Target, cytidine deaminase from the Terrabacteria group (possibly one domain): MKENLEKIIENSYSPYSEFKTSSIVKMKNGQEFIGVNVENASFKNGLCAEQVAIAAAVAEGYSKPDFEELHVYGISNSFTYPCFLCRQLLLEFFDLEKFVFIYKENGQVKKLKVSDLCPYPFDLEEVKND

Starting antibody Fv, heavy and light chains: VH: EVQLQQSGGELAKPGASVKMSCKSSGYTFTDHYMHWAKQAAGAGLEWIGYITPESGITAYNAAFKGKATLAADKSSSTAYMAAAALTSEDSAVYYCARETERGYLYWGQGTTLTVSS VL: DVLMTQAPLTLPVSLGDQASISCRSSQAVLDSDGNTYLEWYLQKPGQSPALLIYKVSNRLSGVPDRFSGSGSGTDFTLKISRVEAEDLGVYYCFQNLLLPLTFGGGTKLEIK

Computed backbone of the complex, before any changes:
Amino acid sequence: MKENLEKIIENSYSPYSEFKTSSIVKMKNGQEFIGVNVENASFKNGLCAEQVAIAAAVAEGYSKPDFEELHVYGISNSFTYPCFLCRQLLLEFFDLEKFVFIYKENGQVKKLKVSDLCPYPFDLEEVKND
Amino acid sequence: EVQLQQSGGELAKPGASVKMSCKSSGYTFTDHYMHWAKQAAGAGLEWIGYITPESGITAYNAAFKGKATLAADKSSSTAYMAAAALTSEDSAVYYCARETERGYLYWGQGTTLTVSS
Amino acid sequence: DVLMTQAPLTLPVSLGDQASISCRSSQAVLDSDGNTYLEWYLQKPGQSPALLIYKVSNRLSGVPDRFSGSGSGTDFTLKISRVEAEDLGVYYCFQNLLLPLTFGGGTKLEIK
Repeated sequence: MKENLEKIIENSYSPYSEFKTSSIVKMKNGQEFIGVNVENASFKNGLCAEQVAIAAAVAEGYSKPDFEELHVYGISNSFTYPCFLCRQLLLEFFDLEKFVFIYKENGQVKKLKVSDLCPYPFDLEEVKND
Repeated sequence: EVQLQQSGGELAKPGASVKMSCKSSGYTFTDHYMHWAKQAAGAGLEWIGYITPESGITAYNAAFKGKATLAADKSSSTAYMAAAALTSEDSAVYYCARETERGYLYWGQGTTLTVSS
Repeated sequence: DVLMTQAPLTLPVSLGDQASISCRSSQAVLDSDGNTYLEWYLQKPGQSPALLIYKVSNRLSGVPDRFSGSGSGTDFTLKISRVEAEDLGVYYCFQNLLLPLTFGGGTKLEIK
């Protein structure tokens, strides 16, 4: 998996931040879809690697019951987590128990659930109308 | 109630293979990932890996690559772990463990493997 | 691999005593939101492990409030305020974030 993420990350379009990311989504049927970040001079118009990978799967006709794993890599000394917009997209297409894997350049891998990345885990005292 | 019923204890000779089972009930088998762990006699616990029961996707601790093979059968709600080329160091209790919604583990009762020369 | 080191290996106590078990990780096991993925399991004699505490300090529903977890960074503690006979067994800390997932070596709580 990491070797594949390293290969595709070379295609990142990141001239403004110079920070490269790549992502692979793994479908329940074993199919994979790739993404790299695509920056714009206006950062609001940029695309995260995760967005590109998920959109590629949707363009091939996949939907929420089909998504199994998300893999994310950034060339950094720290772990590159999905951004807030990408986390909202995860909620749309992934069930909460699915794994997200975050790869560091040195080979370390974090495993998180979609529910760990996305807002408002239930609190035992909770259920307020915020 | 959730139950993980593991197969009975195994006696094996060095060099043999074994396949143990973990039958699930009381929940939807394909909605929860299945982990496996090893506990050698008088020793601590080691994480072997997991399988996604719906899709059969696996990840392994590098220490168990080539030793353990994980599988799942959706039709029988049963997860399997096979171990090959057994040595006395493979003698242990092996657990299946269902991942819960919060990510922590719910454990089966264990299968004891004894490898004797 | 993240090494999880528990102390003591064996903890003899009298019923009603306070018990304290330490766990140290070789590196931090936290996400970008500051959640630390440290869990405590109890394996009673002849039984499989059962969760007590997840994310450092959150007791599982049904776990007595005499159990408390604390810690930050790489140093974690499980405390039992008044040990009961049902608390005897082996306690494991577990980090559930960095692959491979790793357990501590265990702490056996036993009666003097």

The site lay mainly on target strands carrying Glu68, Glu69, Phe99, Phe101 and Gln108 to Lys113. It was bordered by loop residues Lys28, Phe79 and Tyr81, and helical residues Arg87 and Asp116. Numbering is sequential along each chain, and antibody residues are labelled heavy-chain or light-chain. All structures and effects on binding were computed, not measured. Each round was compared with the working design, the best obtained up to that point.

When heavy-chain Tyr33 to Leu and light-chain Ser32 to Ala were introduced, predicted binding was greatly weakened. The tyrosine had hydrogen-bonded to the side chain and backbone of target Glu68 and rested against Lys98 and Phe99. The serine had touched target Tyr81 and hydrogen-bonded to Arg87. The variant could not be placed reliably on the target. Both mutations removed a hydroxyl, so either could have cost a polar anchor.

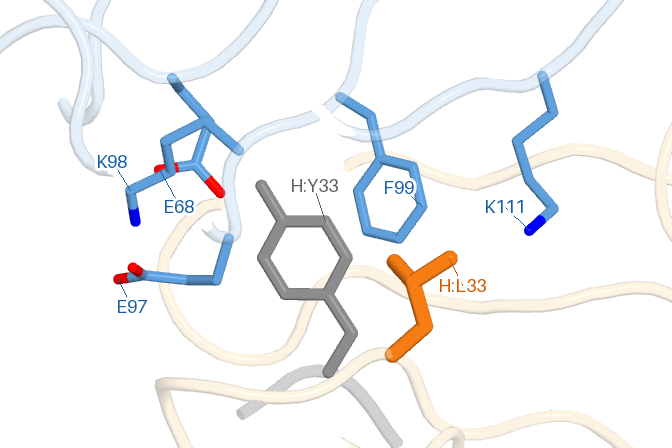
Heavy-chain Tyr33 to Leu near target Glu68, Lys98 and Phe99, with the old side chain gray, the new one orange and target residues blue. Only one of the repeated predictions is pictured each time, with dashes for its possible hydrogen bonds; a bond that most other predictions lack is treated as absent in the text.

Heavy-chain Thr100 to Ser and Arg102 to Pro were evaluated next. This binder was predicted to bind more strongly and became the working design. The threonine had only grazed target Lys113, whereas the serine hydrogen-bonded to it through its backbone. Neither residue at position 102 made a lasting target contact, although proline may have stiffened the loop, CDR-H3. Heavy-chain His35 gained contact with target Phe99, while heavy-chain Glu99 lost its salt bridge to Lys111. The gain could not be assigned to either mutation alone.

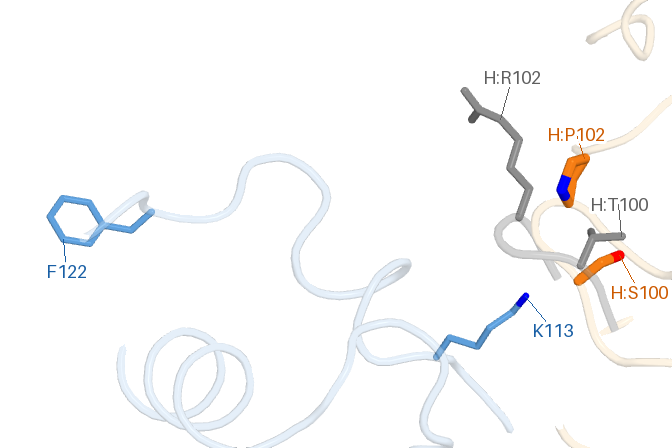
Heavy-chain Thr100 to Ser and Arg102 to Pro, with target Lys113 and Phe122.

Heavy-chain Ser55 to Tyr with light-chain Leu97 to Trp probably bound far more loosely than the working design. The serine had sat against target Lys28 and Glu68. The leucine had lain against target Lys110 and Leu112, its backbone hydrogen-bonded to that of Lys111. No dependable complex emerged, possibly because one or both large aromatic side chains lacked room.

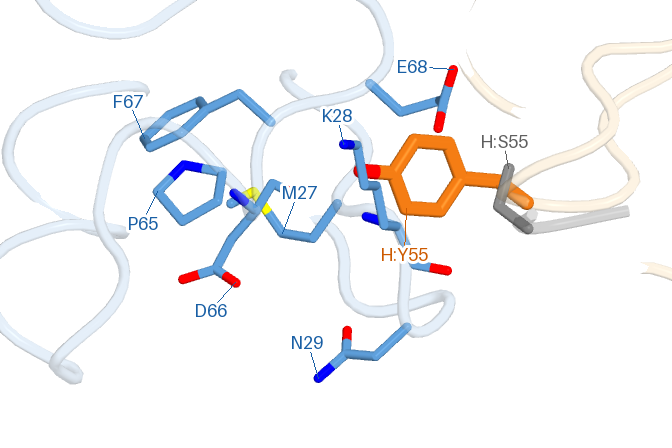
Heavy-chain Ser55 to Tyr, overlaid on the earlier pose near target Lys28 and Glu68.

With heavy-chain Ser100 to Thr and light-chain Leu97 to Asp, predicted binding fell sharply. The model found no settled position for the antibody. Threonine had been compatible with binding in the starting model, making aspartate the likelier cause. Despite the nearby lysines, a carboxylate would be a poor substitute for leucine against target Leu112 and the hydrocarbon stem of Lys110.

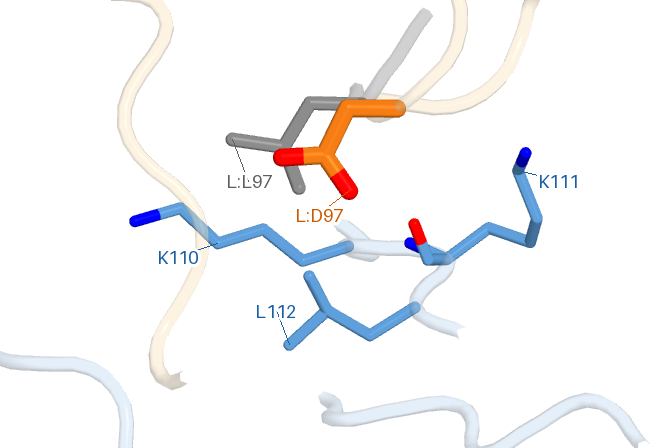
Light-chain Leu97 to Asp, overlaid on the earlier pose beside target Lys110, Lys111 and Leu112.

The variant carrying heavy-chain Tyr33 to Met and Ser55 to Thr was predicted to bind much more weakly. Both original residues had contacted target Glu68, and no reliable arrangement was found without them. Methionine offered neither tyrosine's hydroxyl nor a ring to set against target Phe99. Threonine added a methyl group where space may have been limited.

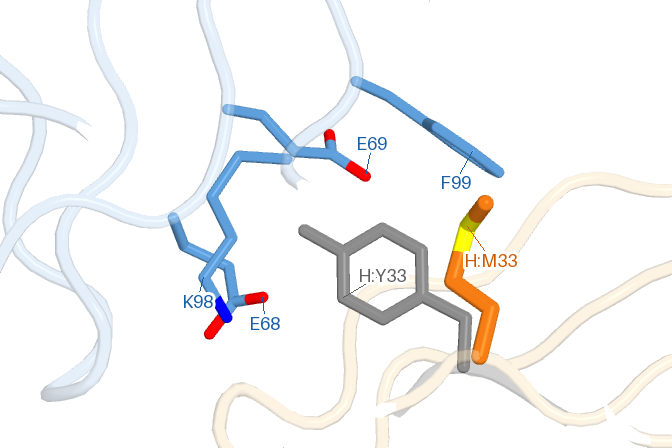
Heavy-chain Tyr33 to Met, overlaid on the earlier pose near target Glu68, Lys98 and Phe99.

Heavy-chain Tyr33 to Phe with light-chain Asn96 to Ser was probably a much looser binder, and its placement was uncertain. Phenylalanine kept the ring but lacked the hydroxyl for bonding to target Glu68. Serine may have been too short to reproduce asparagine's hydrogen bond to target Lys111. The Leu, Met and Phe variants together suggested that tyrosine's hydroxyl mattered, although each carried a second mutation.

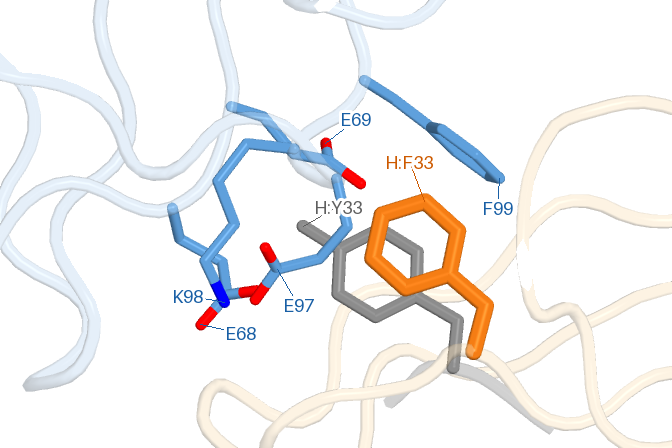
Heavy-chain Tyr33 to Phe, overlaid on the earlier pose near target Glu68, Glu69 and Phe99.

When heavy-chain Thr52 to Val and Ser55 to Asp were introduced, computed binding was greatly weakened. These CDR-H2 residues had both lain against target Glu68, and the variant yielded no trustworthy complex. Valine preserved threonine's shape without its polarity. Aspartate brought extra bulk and a negative charge beside the glutamate, a plausible penalty even with target Lys28 nearby.

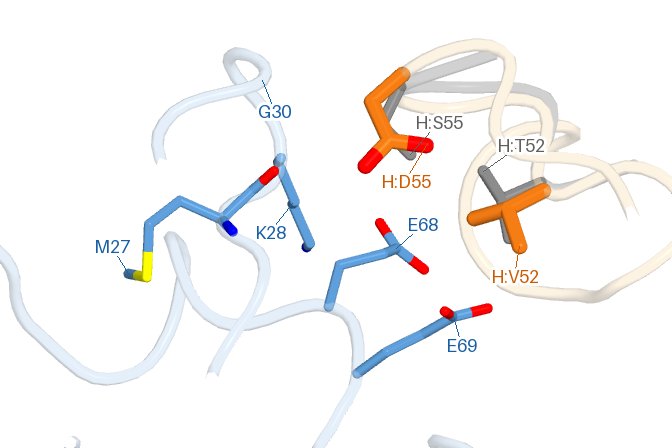
Heavy-chain Thr52 to Val and Ser55 to Asp, overlaid on the earlier pose near target Lys28, Glu68 and Glu69.

Evaluation of light-chain Leu98 to Phe and Leu99 to Met predicted stronger binding, and both mutations were carried forward. In the working design, the leucine at 98 had touched only target Lys110, whereas phenylalanine also reached Phe79. Methionine retained its predecessor's contacts with target Phe101, Val109 and Lys111, including the backbone hydrogen bond to Val109. Aromatic packing against Phe79 was a plausible source of the gain, but it was not tested separately.

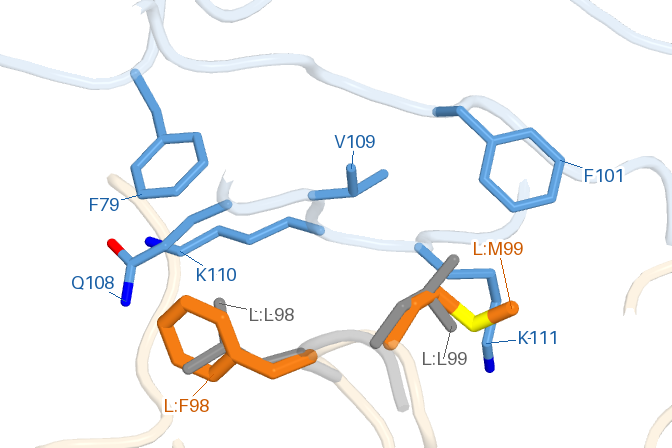
Light-chain Leu98 to Phe and Leu99 to Met, with target Phe79, Phe101, Val109 and Lys110.

Heavy-chain Ile57 to Leu with light-chain Phe98 to Arg probably bound far more loosely. The isoleucine had fitted against target Lys26, Glu68 and Glu69, and the phenylalanine against Phe79 and Lys110. The variant's position could not be resolved. Arginine gave up the aromatic ring and put a positive charge near Lys110, while leucine's different branching may also have fitted poorly.

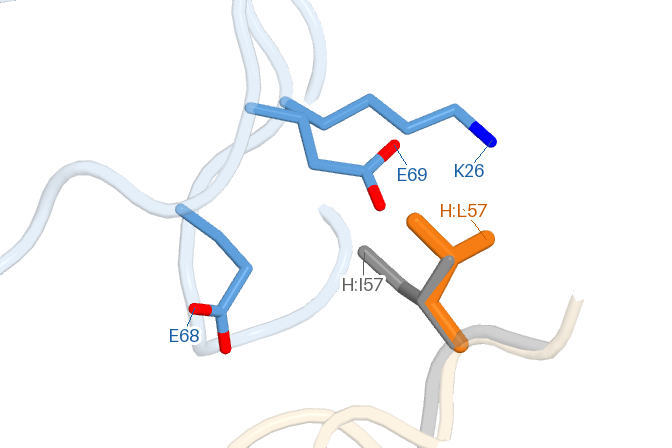
Heavy-chain Ile57 to Leu, overlaid on the earlier pose near target Lys26, Glu68 and Glu69.

Introducing heavy-chain Ser55 to Asn and light-chain Leu97 to Asp greatly reduced predicted binding, leaving no credible complex. The serine had been hydrogen-bonded to target Glu68, and aspartate again removed the nonpolar contact with Leu112. Every replacement tried for this serine was larger, and those for the leucine were bulkier or charged. Both positions thus appeared restrictive, although neither was mutated alone.

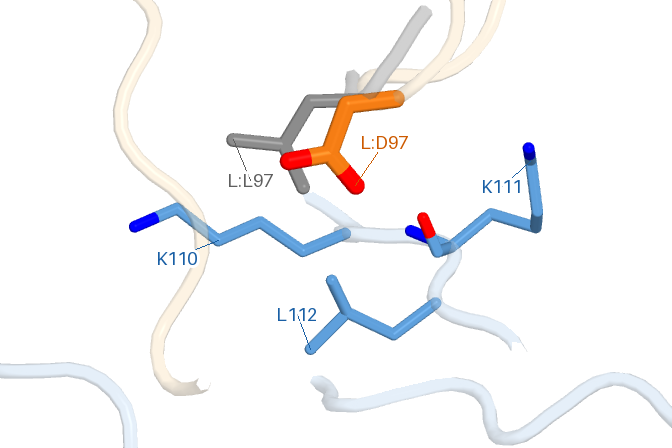
Light-chain Leu97 to Asp, overlaid on the earlier pose along target Lys110 to Leu112.

A variant with heavy-chain Glu99 to Asp and light-chain Met99 to Leu was predicted to bind about as strongly as the working design, which was retained. The shorter aspartate packed less against target Lys113 but kept the salt bridge to it and the contact with Phe99. Leucine reproduced methionine's contacts, and light-chain Lys55 regained a salt bridge with target Asp116. Both positions seemed to accept a conservative exchange, consistent with light-chain Phe98 having supplied the earlier gain.

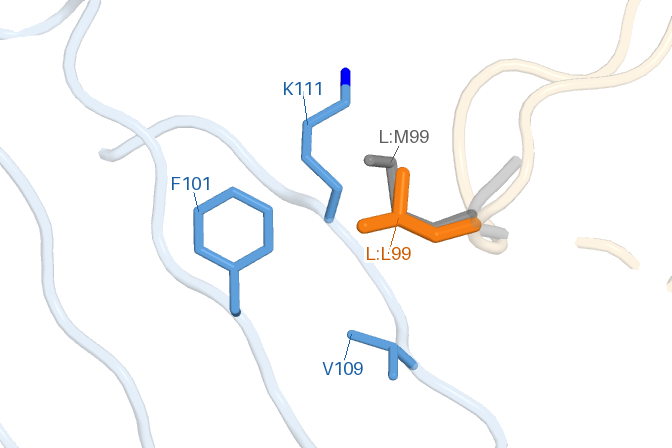
Light-chain Met99 to Leu, with target Phe101, Val109 and Lys111.

Heavy-chain Glu99 to Asp with Ser100 to Thr was probably indistinguishable from the working design in binding and was not adopted. Aspartate kept the salt bridge to target Lys113 but lost contact with Phe99, and heavy-chain Glu101 lost its own bridge to Lys113. The pairing of light-chain Lys55 with target Asp116 may have compensated. Threonine made the same backbone hydrogen bond to Lys113 as serine, so that bond did not require serine.

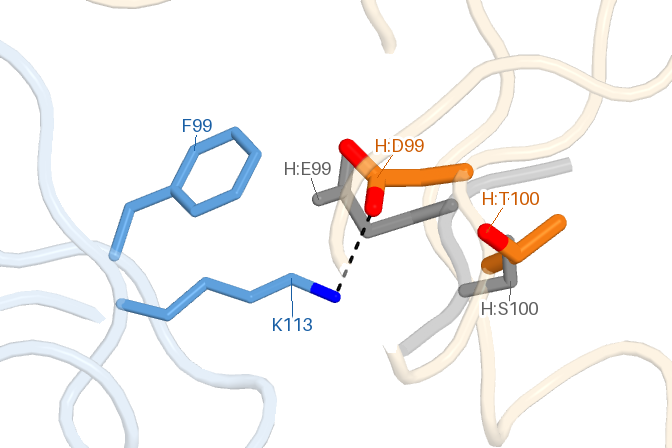
Heavy-chain Glu99 to Asp and Ser100 to Thr, with target Phe99 and Lys113.

When heavy-chain His35 to Phe and Ser100 to Gln were introduced, predicted binding was greatly weakened. Phenylalanine touched target Phe99, as histidine had. Glutamine, however, lost the backbone hydrogen bond and scarcely reached target Lys113, and heavy-chain Tyr33 no longer packed against Glu68. Either larger side chain may have shifted the loops, but these modest changes did not fully explain the drop.

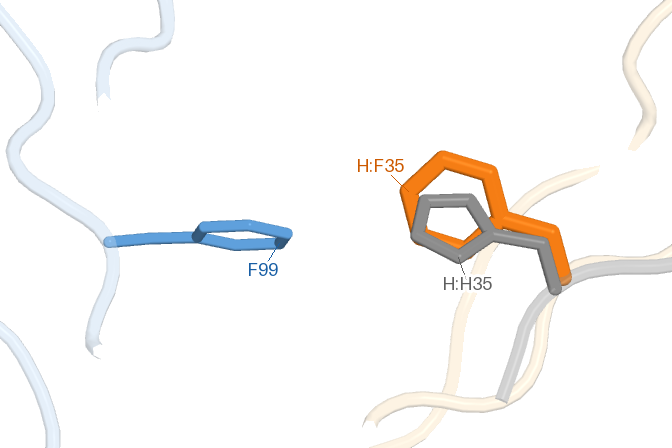
Heavy-chain His35 to Phe, with target Phe99.

Heavy-chain Thr52 to Pro and light-chain Leu30 to Arg were then evaluated. This binder was predicted to bind more strongly and became the working design. Proline kept the contact with target Glu68, and arginine kept the backbone hydrogen bond to Lys110. Heavy-chain Ile57 gained contact with target Lys28, and light-chain Asp31 with Leu112. Heavy-chain Tyr33 lost part of its hold on target Glu68, and heavy-chain His35 left Phe99. The contacts gave no clear reason for the improvement, though proline may have steadied CDR-H2.

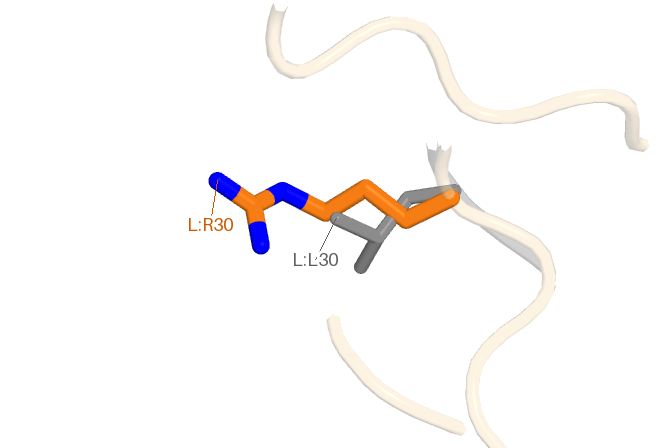
Light-chain Leu30 to Arg, with no target residue close enough to be drawn.

Light-chain Tyr37 to Phe with Leu101 to His probably bound far more loosely and was not retained. The tyrosine had rested on target Leu112 and Asp116, and the leucine on Lys111. The model could not seat this variant convincingly. Phenylalanine removed a polar group near the aspartate, and histidine put a polar ring against the lysine, so either could have been responsible.

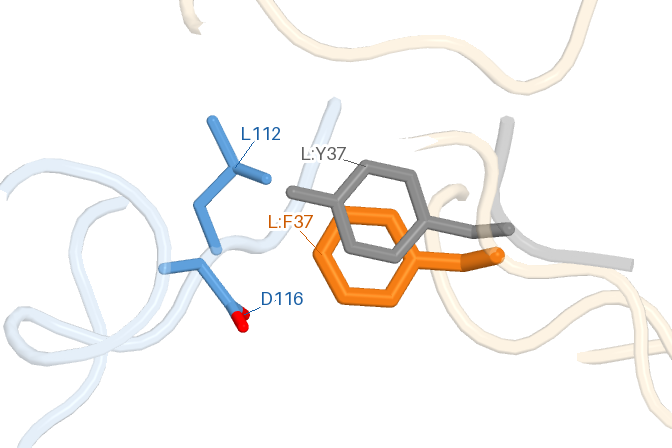
Light-chain Tyr37 to Phe, overlaid on the earlier pose near target Leu112 and Asp116.

The best design carried heavy-chain Pro52, Ser100 and Pro102 with light-chain Arg30, Phe98 and Met99. Its interface was modelled with confidence, and it was predicted to bind far more strongly than the starting antibody.

Final sequence: VH: EVQLQQSGGELAKPGASVKMSCKSSGYTFTDHYMHWAKQAAGAGLEWIGYIPPESGITAYNAAFKGKATLAADKSSSTAYMAAAALTSEDSAVYYCARESEPGYLYWGQGTTLTVSS VL: DVLMTQAPLTLPVSLGDQASISCRSSQAVRDSDGNTYLEWYLQKPGQSPALLIYKVSNRLSGVPDRFSGSGSGTDFTLKISRVEAEDLGVYYCFQNLFMPLTFGGGTKLEIK

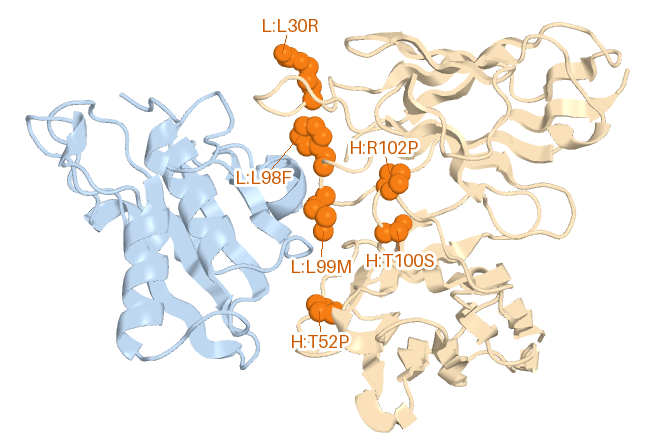
The final complex, with the target pale blue, the antibody pale orange and side chains that differ from the start as orange spheres.

Overall, the predictions favored nonpolar packing along the target's Val109 to Leu112 strand, with backbone hydrogen bonds from CDR-L3. The preferred light-chain residues were leucine at 97, phenylalanine at 98 against target Phe79, and methionine or leucine at 99. Around target Glu68, they favored heavy-chain Tyr33, a small serine at 55, isoleucine at 57 and proline at 52. Target Lys113 was suited by an acidic residue at heavy-chain 99 and serine or threonine at 100. Heavy-chain Tyr50 against target Glu69 and light-chain Asp33 against Arg87 also supported the modelled interface but were never varied.

The predictions disfavored removing the hydroxyl of heavy-chain Tyr33, enlarging heavy-chain Ser55 or light-chain Leu97, and placing charge at light-chain 97 or 98. They also argued for keeping heavy-chain His35 and light-chain Ser32, Tyr37, Asn96 and Leu101. Because mutations were always tested in pairs, each single-position preference remained an inference.